Design review of a nanobody against a Klosneuvirus FkbM methyltransferase domain protein

A helical isoleucine, flanked by an aspartate and a histidine, marked the site on the target, the methyltransferase FkbM domain-containing protein of Klosneuvirus KNV1. The binder was a 124-residue nanobody. Every structure and binding effect here was computed, and should be read as a plausible estimate rather than a measurement.

Target sequence: MYYSQCQEDEYLNLKYFKNKQNGVYIELGALDGLLYSNTKFFEDSLNWKGILIEPHPNKFELLKQIRPNNFLFNDLVSCYTEPLKFKYFVDIHAAVSGVEDTLTHFHYTEFFHKEHNKFLPQNTIYIKPKTLTDIIKSTNITHIDFLSLDVEGHEYEVLQSWDFSIPIYLILIEILGVQPDREELCRQILLKNGYTFMEKFKHNEIYILGHLCS

Starting nanobody: QLQLVESGGGLVQAGGSLRLSCTASGRTEYMGWFRQGPGKEREFVASIYWPLGTTYYADSVKGRFTISRDNAKNTLYLQMNSLKSEDTAVYYCAKLTPPRLHMVLEYGLPEIVWGKGTRVTVSS

Co-folded model of the target and the binder:
């Protein structure tokens, strides 16, 4: 039983993890932990556990109910130290919520400023961020099988906040082509830290730490 | 294939109550009710996140209408109380797809799946 919107969990399992049991994941942008989840299949079917991070206050309350056997963080992940504006929809459009300063103009136009979406409840809150380094270290986890990184434009700042102090075998990162300079910065951080580009899968790129030829 | 079948519309006096039903034939995560009054555009009434039963309401119906679900029957309800003449409309059951940016870039905004509608008339 797979949960991903575009079969990412099925693809990762069939091609890379091949029913590996008891693995460890991180998902940034976890929402409620059910809708479009890239990790729930691994928890339910393969006994994986991990770290689920979601800044959205209403979706985090649901995440606690749905995914209680994980490390759960109601945090915004960034390299910045000062509070950031997090702009969000309360319910049905929650998946397009994000850090205001890194949303694209298209994102604003299509979701937040479009006339018929103005009636949907929206909020803006200030969140003092945490680094990915601090979050991971607080769990005492020593290795991670994969990271799912989809934070609606803030991916570069998330990667800048990670010190690569423990191995993350596979990184699944959203790359849409809409912010090519920022997207290239993400790739350069990964390459600099020992990752090899494996492939593009739908709207994501897949990177593996120290890829070994077989 | 998702199919939506509404029922329960009819004539009711102002201040009265009516319960609409919608039977869905497939899996869905977000459902809702919309309505279209005479000479007006279709407007949002209420939504429910099916897995958890969390709800949201338009301001015009808040406190008067209650959206609910029956998981066993795969049925969505709209309980309408304290009805007013301005509630006169064709009511549509709908399946809503939560958008993602990559989805919108490639396919545009997701289309709402509509039922056929059921008419509610509130007499004064």
């Amino acid at each position: 039983m797979y949960y991903s919107q575009c079969q990412e969990d099925e693809y990762l399992n069939l091609k890379y993890f091949k029913n590996k049991q008891n693995g460890v994941y991180i998902e940034l942008g976890a929402l409620d932990g059910l809708l479009y989840s890239n990790t729930k299949f691994f928890e339910d079917s393969l006994n994986w556990k991990g770290i689920l991070i979601e800044p959205h206050p209403n979706k985090f309350e649901l995440l606690k109910q749905i995914r209680p056997n994980n490390f759960l963080f109601n945090d915004l992940v960034s390299c910045y130290t000062e509070p950031l504006k997090f702009k969000y929809f309360v319910d049905i459009h929650a998946a397009v919520s994000g850090v205001e300063d890194t949303l694209t103009h298209f994102h604003y136009t299509e979701f937040f400023h479009k006339e018929h979406n103005k009636f949907l409840p929206q909020n803006t809150i200030y969140i003092k961020p945490k680094t990915l380094t601090d979050i991971i270290k607080s769990t005492n986890i020593t290795h991670i099988d994969f990271l799912s990184l989809d934070v609606e434009g803030h991916e570069y700042e998330v990667l800048q906040s990670w010190d690569f102090s423990i191995p993350i075998y596979l990184i699944l990162i959203e790359i849409l082509g809409v912010q090519p300079d920022r997207e290239e910065l993400c790739r350069q951080i990964l390459l600099k830290n020992g990752y090899t580009f494996m492939e593009k899968f739908k709207h994501n790129e897949i990177y593996i730490l120290g890829h070994l030829c077989s | 294939q998702l199919q939506l079948v509404e029922s329960g519309g009819g004539l009711v006096q102002a201040g009265g109550s009516l319960r609409l039903s919608c039977t869905a034939s497939g899996r869905t995560e977000y459902m809702g009710w919309f309505r279209q009054g005479p000479g007006k555009e279709r407007e949002f009434v209420a939504s429910i996140y099916w897995p958890l039963g969390t709800t949201y309401y338009a301001d015009s119906v808040k406190g008067r209408f209650t959206i609910s679900r029956d998981n066993a029957k795969n049925t969505l309800y709209l309980q309408m109380n304290s009805l007013k003449s301005e509630d006169t409309a064709v009511y549509y059951c709908a399946k809503l797809t939560p958008p993602r940016l990559h989805m919108v870039l490639e396919y545009g905004l997701p289309e709402i799946v509509w039922g056929k509608g059921t008419r509610v008339t509130v007499s004064s």

Numbering runs sequentially along each chain, without an antibody scheme. In the starting model, that isoleucine, target Ile92, met binder Tyr30, Leu96 and Pro98, while the nanobody's long CDR3 loop reached target Phe106 and Phe111. Each round altered the baseline, the best design up to that point.

Round 1. Y30E replaced a CDR1 tyrosine that hydrogen-bonded to target Lys59 and Asp91 and rested against Asp91 and Ile92. Compared with the baseline, the binder carrying Y30E showed a predicted loss of affinity, and the change was dropped. The variant could not be placed reliably. Trading a ring for a negative charge beside Asp91 may have cost packing and added repulsion.

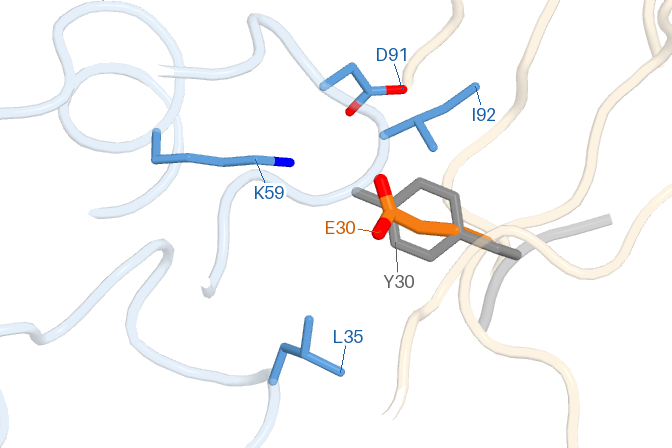
Y30E is shown with the old side chain in gray, the new one in orange, and target Leu35, Lys59, Asp91 and Ile92 in blue. These views use one predicted model apiece and draw its polar contacts as dashes; only those that persist from model to model count as bonds in the text.

Round 2. The Y30P variant was built from the same baseline, replacing that tyrosine beside target Lys59, Asp91 and Ile92. It was predicted to be the weaker binder and was set aside. Its position was uncertain, but proline lacks the tyrosine's reach and hydroxyl, and might also have bent the loop.

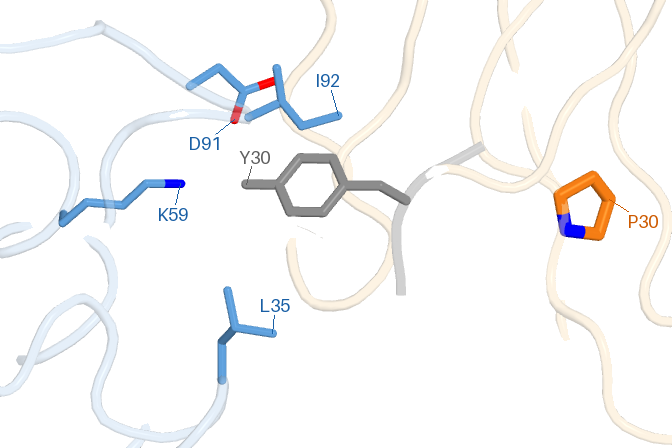
Y30P is laid onto the earlier design's pose, near target Lys59, Asp91 and Ile92.

Round 3. Y49K was examined next, at a CDR2 tyrosine that only grazed target Asp32, Leu34 and Leu35. Predicted binding worsened, so Tyr49 stayed. No dependable model of the complex emerged. Lysine could in principle pair with Asp32, but a charge may have been poorly suited to the neighboring leucines.

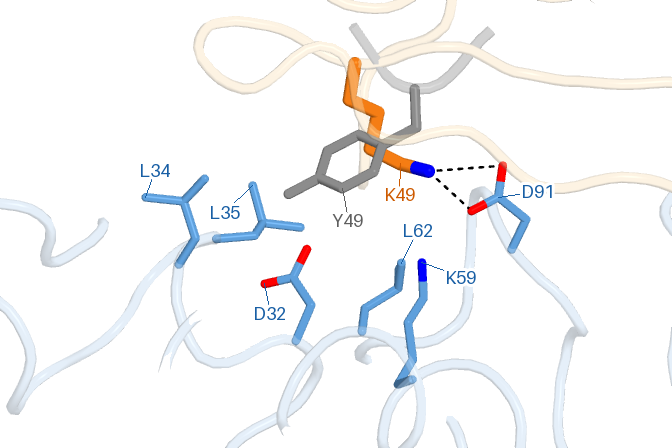
Y49K is shown among target Asp32, Leu34, Leu35 and Leu62.

Round 4. Y30T put a short, hydroxyl-bearing residue in place of the tyrosine contacting target Lys59, Asp91 and Ile92. Given this change, the nanobody was expected to bind worse, and the baseline stood. The binding geometry was unresolved. A hydroxyl so close to the backbone probably could not reach the tyrosine's partners.

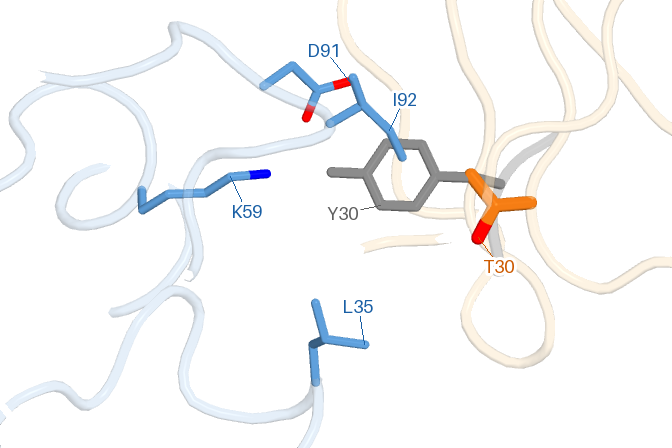
Y30T appears beside target Lys59, Asp91 and Ile92.

Round 5. R100K altered a CDR3 arginine that lay against target Gln5 and Tyr36 and formed salt bridges with Asp150 and Glu152. Predicted binding with R100K improved, and it entered the baseline. Lysine kept the packing and the Asp150 bridge but gave up Glu152. Binder Tyr49 also settled against target Leu35, and binder His102 against Gln5. The slimmer cation may have let the loop seat better while still suiting this acidic spot.

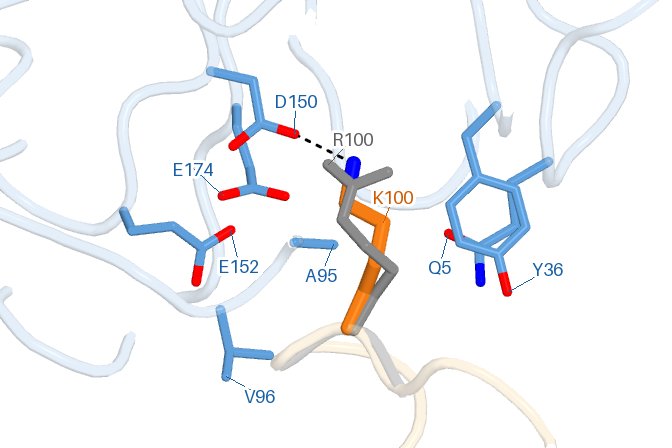
R100K is shown with target Gln5, Tyr36, Asp150 and Glu152.

Round 6. W50E in CDR2 and E111Y in CDR3 replaced residues that had no consistent contact with the target. The binder carrying both showed a computed gain in affinity and became the baseline. Glu50 found no partner, but binder Tyr111 lay against target His93 and Phe111 and hydrogen-bonded to Asn117 and the backbone of Glu110. Binder Phe44 and Trp114 reached target Leu120 and His116, respectively, while binder Ser47 and Tyr49 lost contacts. The new tyrosine offered the more visible explanation, although neither change was tried alone.

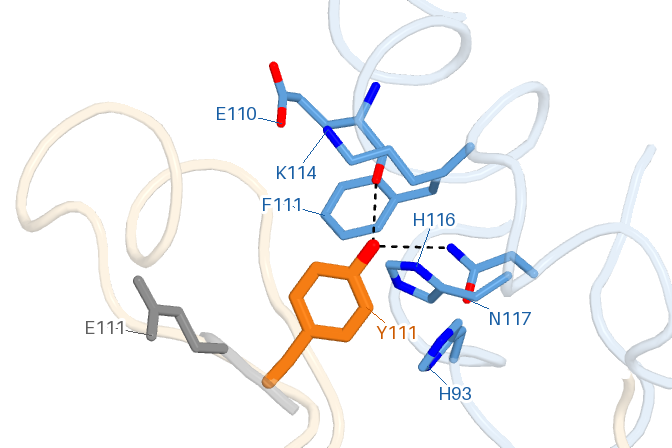
E111Y is shown near target His93, Glu110, Phe111 and Asn117, with the old binder laid onto the new pose.

Round 7. Y56H changed a tyrosine following CDR2 that leaned on target Val90 and Asp91, and I112L changed a late CDR3 residue touching target His116. The variant was modelled as the weaker binder and was discarded. His56 hydrogen-bonded to Asp91 but left Val90, Leu112 still met His116, and binder Tyr111 added packing against target Asn117. Losing nonpolar contact with Val90 may have mattered, but the two changes were not separated.

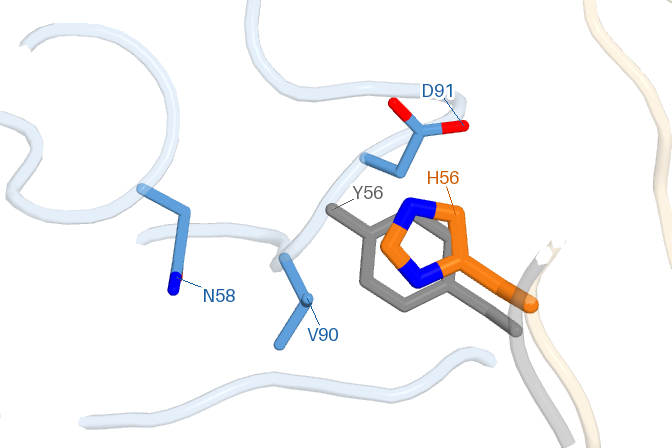
Y56H appears with target Asn58, Val90 and Asp91.

Round 8. P51V concerned a CDR2 proline that by then made no lasting contact with the target. Computed binding improved, and the valine was carried forward. It only brushed target Leu34, too little to explain the gain. Removing proline's backbone constraint may have helped the loop.

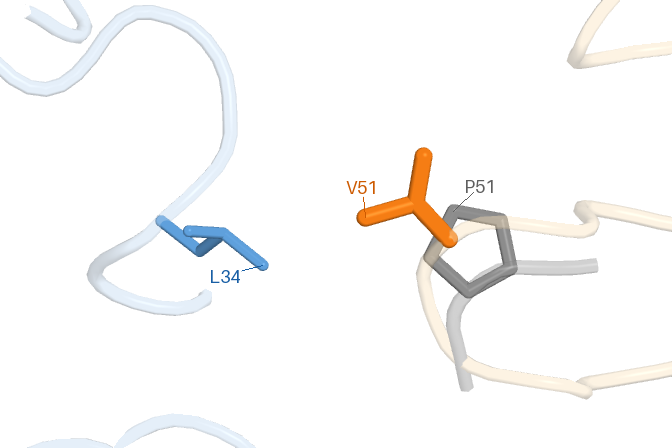
P51V is shown beside target Leu34.

Round 9. Y30E was applied to the updated baseline, where Tyr30 hydrogen-bonded to target Asp91 and touched Ile92. With this change the nanobody was expected to bind worse, and it was not kept. Glu30 still met Ile92 but brought its charge close to Asp91, a plausible source of repulsion. Binder Tyr49 and Val51 gained contacts with target Asp32 and Leu34, while binder Glu41 and Trp114 lost theirs with target Phe119 and His116.

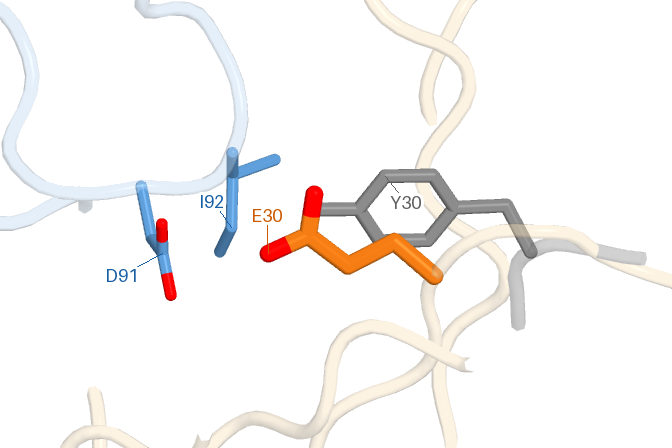
Y30E is shown next to target Asp91 and Ile92.

Round 10. Y30E, at the same tyrosine beside target Asp91 and Ile92, was paired with L109I, at a CDR3 leucine lacking a regular target partner. Predicted binding with the pair worsened, leaving the baseline as it was. Glu30 now lay against both target residues and hydrogen-bonded to the Ile92 backbone, and binder Tyr49 gained contacts. However, framework residues Glu41, Glu43 and Phe44 parted from target Glu115, Phe119 and Leu120, which may have outweighed those gains.

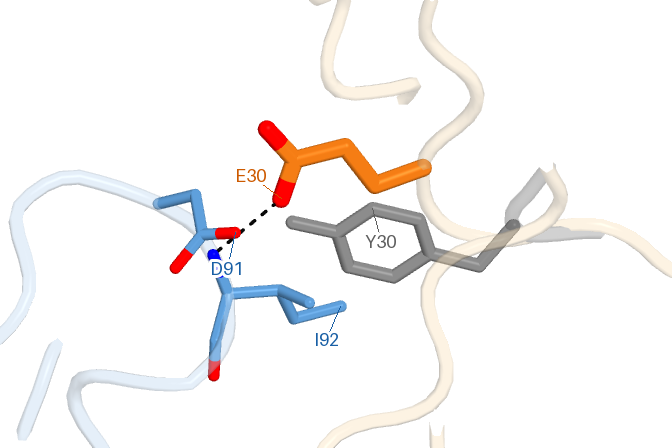
Y30E appears with target Asp91 and Ile92.

Round 11. L109I was made alone, at that same unengaged leucine. Relative to the baseline, the binder showed essentially no change in predicted affinity, and Leu109 was retained. Isoleucine did not engage the target either. This pointed to Y30E as the likelier cause of the previous round's loss.

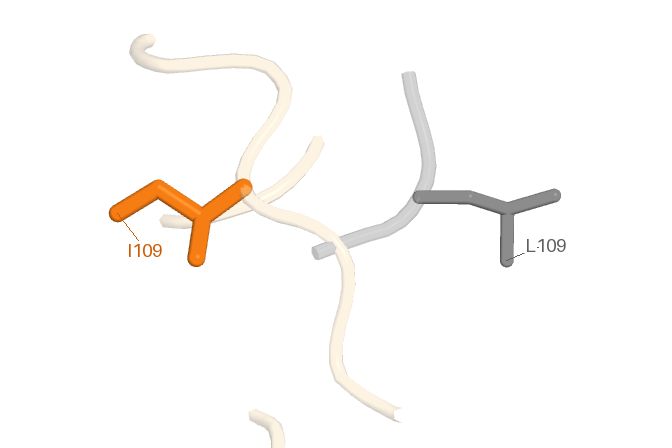
L109I is shown with the old binder laid onto the new pose and no target residue near enough to draw.

Round 12. Y56M, L109K and I112V replaced the tyrosine on target Val90, the unengaged leucine and the isoleucine on target His116. The variant was predicted to be the weaker binder and was dropped. Met56 touched Val90 and Pro121, Lys109 found no partner, and Val112 only skimmed His116. Binder Tyr30 regained its hydrogen bond to target Lys59. Shortening residue 112 may have hurt, but no single change could be blamed.

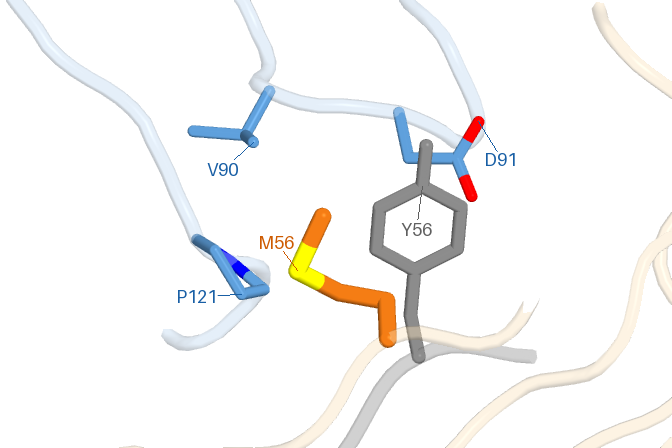
Y56M is shown with target Val90, Asp91 and Pro121.

Round 13. Y30E, Y56L and L101V were assessed together. Tyr30 had contacted target Asp91 and Ile92, Tyr56 had touched Val90, and Leu101 in CDR3 had met Phe106, Phe111 and Leu176. Modelled binding improved, and all three entered the baseline. Leu56 spanned target Val90 and Pro121, and Val101 kept the leucine's partners. Binder Glu29, Phe34 and Tyr49 gained contacts, binder Glu43 left target Phe119, and binder Glu41 no longer sat near the like-charged target Glu115. Glu30 made the same contacts as in round 10, so those alone did not explain the gain. A better aliphatic fit at 56 or 101, or reduced repulsion, may have contributed.

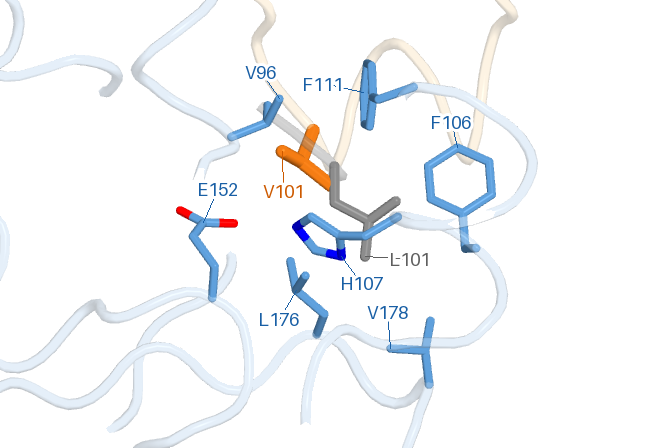
L101V appears among target Phe106, Phe111, Leu176 and Val178.

Round 14. L56V, K100Q and Y111W came together. Leu56 had touched target Val90 and Pro121, Lys100 had lain against Gln5 and Tyr36, and binder Tyr111 had engaged target His93, Glu110, Phe111 and Asn117. Given these changes, the nanobody was expected to bind far worse, and none was kept. The complex could not be modelled with confidence. Shorter reach at 56, lost charge at 100 and a bulkier ring without a hydroxyl at 111 were all possible causes.

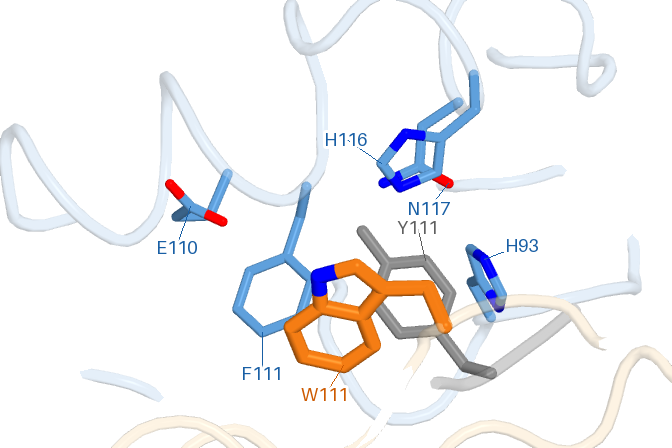
Y111W is shown with target His93, Glu110, Phe111 and Asn117.

Round 15. T97I changed a CDR3 threonine whose backbone hydrogen-bonded to target His93. Predicted binding with T97I improved, and it joined the baseline. Isoleucine made the same backbone bond and nothing new, so the contacts did not explain the result. It may have steadied the loop from within.

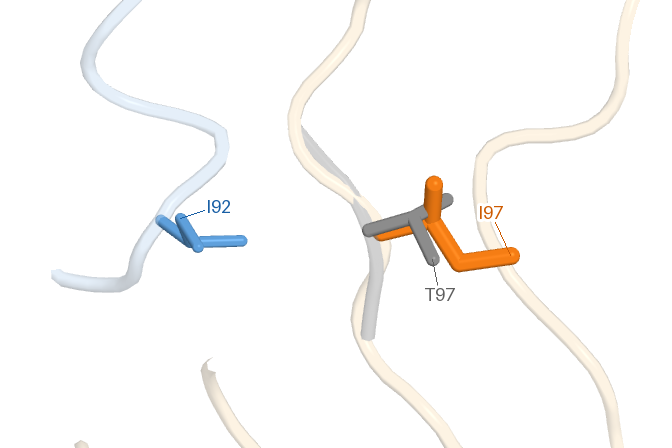
T97I appears near target Ile92.

Round 16. P98Y and I112F placed aromatic rings in CDR3. Pro98 had nestled against target Leu35, Tyr36 and Ile92, with a backbone hydrogen bond to Tyr36, and Ile112 had touched target His93 and Leu120. The binder carrying both showed a large predicted loss of affinity and was rejected. No trustworthy placement was found. Either ring could have crowded the interface, and losing proline may have reshaped the loop.

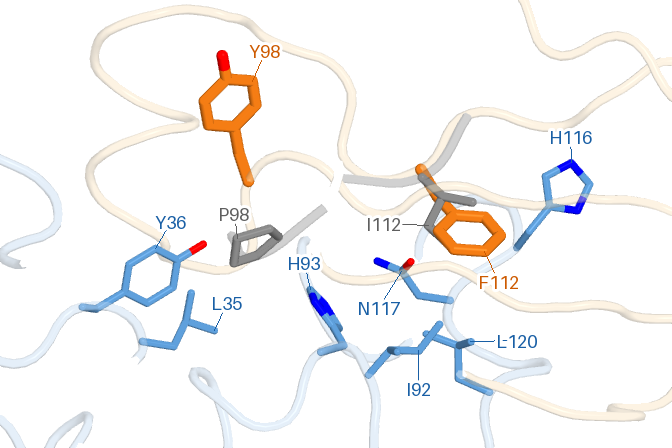
P98Y and I112F are shown with target Leu35, Tyr36, Ile92, His93 and Leu120.

Round 17. The K100T variant replaced a lysine that by then rested on target Gln5 and hydrogen-bonded to its backbone. It was predicted to be a far weaker binder, so Lys100 stayed. Thr100 hydrogen-bonded to Gln5 and touched Gln5 and Tyr36. Binder Val101 shifted from target Phe111 to Leu176, Ile97 lost its bond to His93, and Glu29 left Ile92. A long, positive side chain probably helped position the loop near the target's acidic residues, even though this baseline showed no salt bridge there.

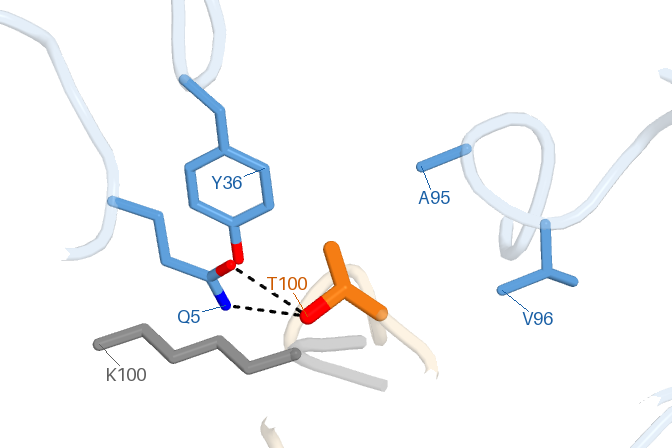
K100T is shown with target Gln5, Tyr36, Ala95 and Val96.

The best design came from round 15 and carried Y30E, W50E, P51V, Y56L, T97I, R100K, L101V and E111Y. It was predicted to bind far better than the starting nanobody, with a confidently modelled interface.

Final nanobody: QLQLVESGGGLVQAGGSLRLSCTASGRTEEMGWFRQGPGKEREFVASIYEVLGTTLYADSVKGRFTISRDNAKNTLYLQMNSLKSEDTAVYYCAKLIPPKVHMVLEYGLPYIVWGKGTRVTVSS

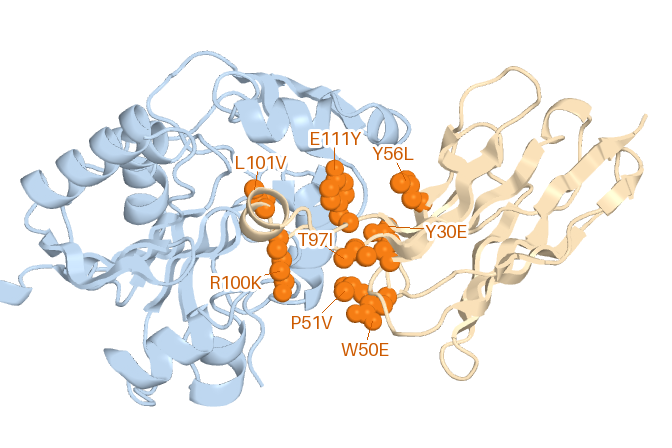
The final complex is shown with the target in pale blue, the binder in pale orange, and side chains that differ from the start as orange spheres.

The predictions favored an interface carried largely by CDR3. Binder Pro98 fitted against target Leu35, Tyr36 and Ile92, while the nonpolar Pro99, Val101, Val104 and Leu105 covered the patch around target Phe106 and Phe111. Position 100 did best with lysine, less well with arginine and far worse with threonine. Tyrosine at binder 111 supplied both a ring for target His93 and Phe111 and hydrogen bonds to Glu110 and Asn117, although it was never tested alone. Valine at 51 and isoleucine at 97 each improved predicted binding, for reasons the contacts left open.

Around that core, the favored design had Tyr49 by target Asp32, Leu56 across Val90 and Pro121, Ile112 against His93 and Leu120, and framework aromatics along Phe119 to Pro121. Binder position 30 depended on context: tyrosine beat every single replacement tried, and glutamate was kept only alongside Y56L and L101V. The predictions argued against lysine at 49 and a short, neutral residue at 100. Less certainly, because the changes came in groups, they also disfavored bulk at 98, tryptophan at 111 and replacing Ile112.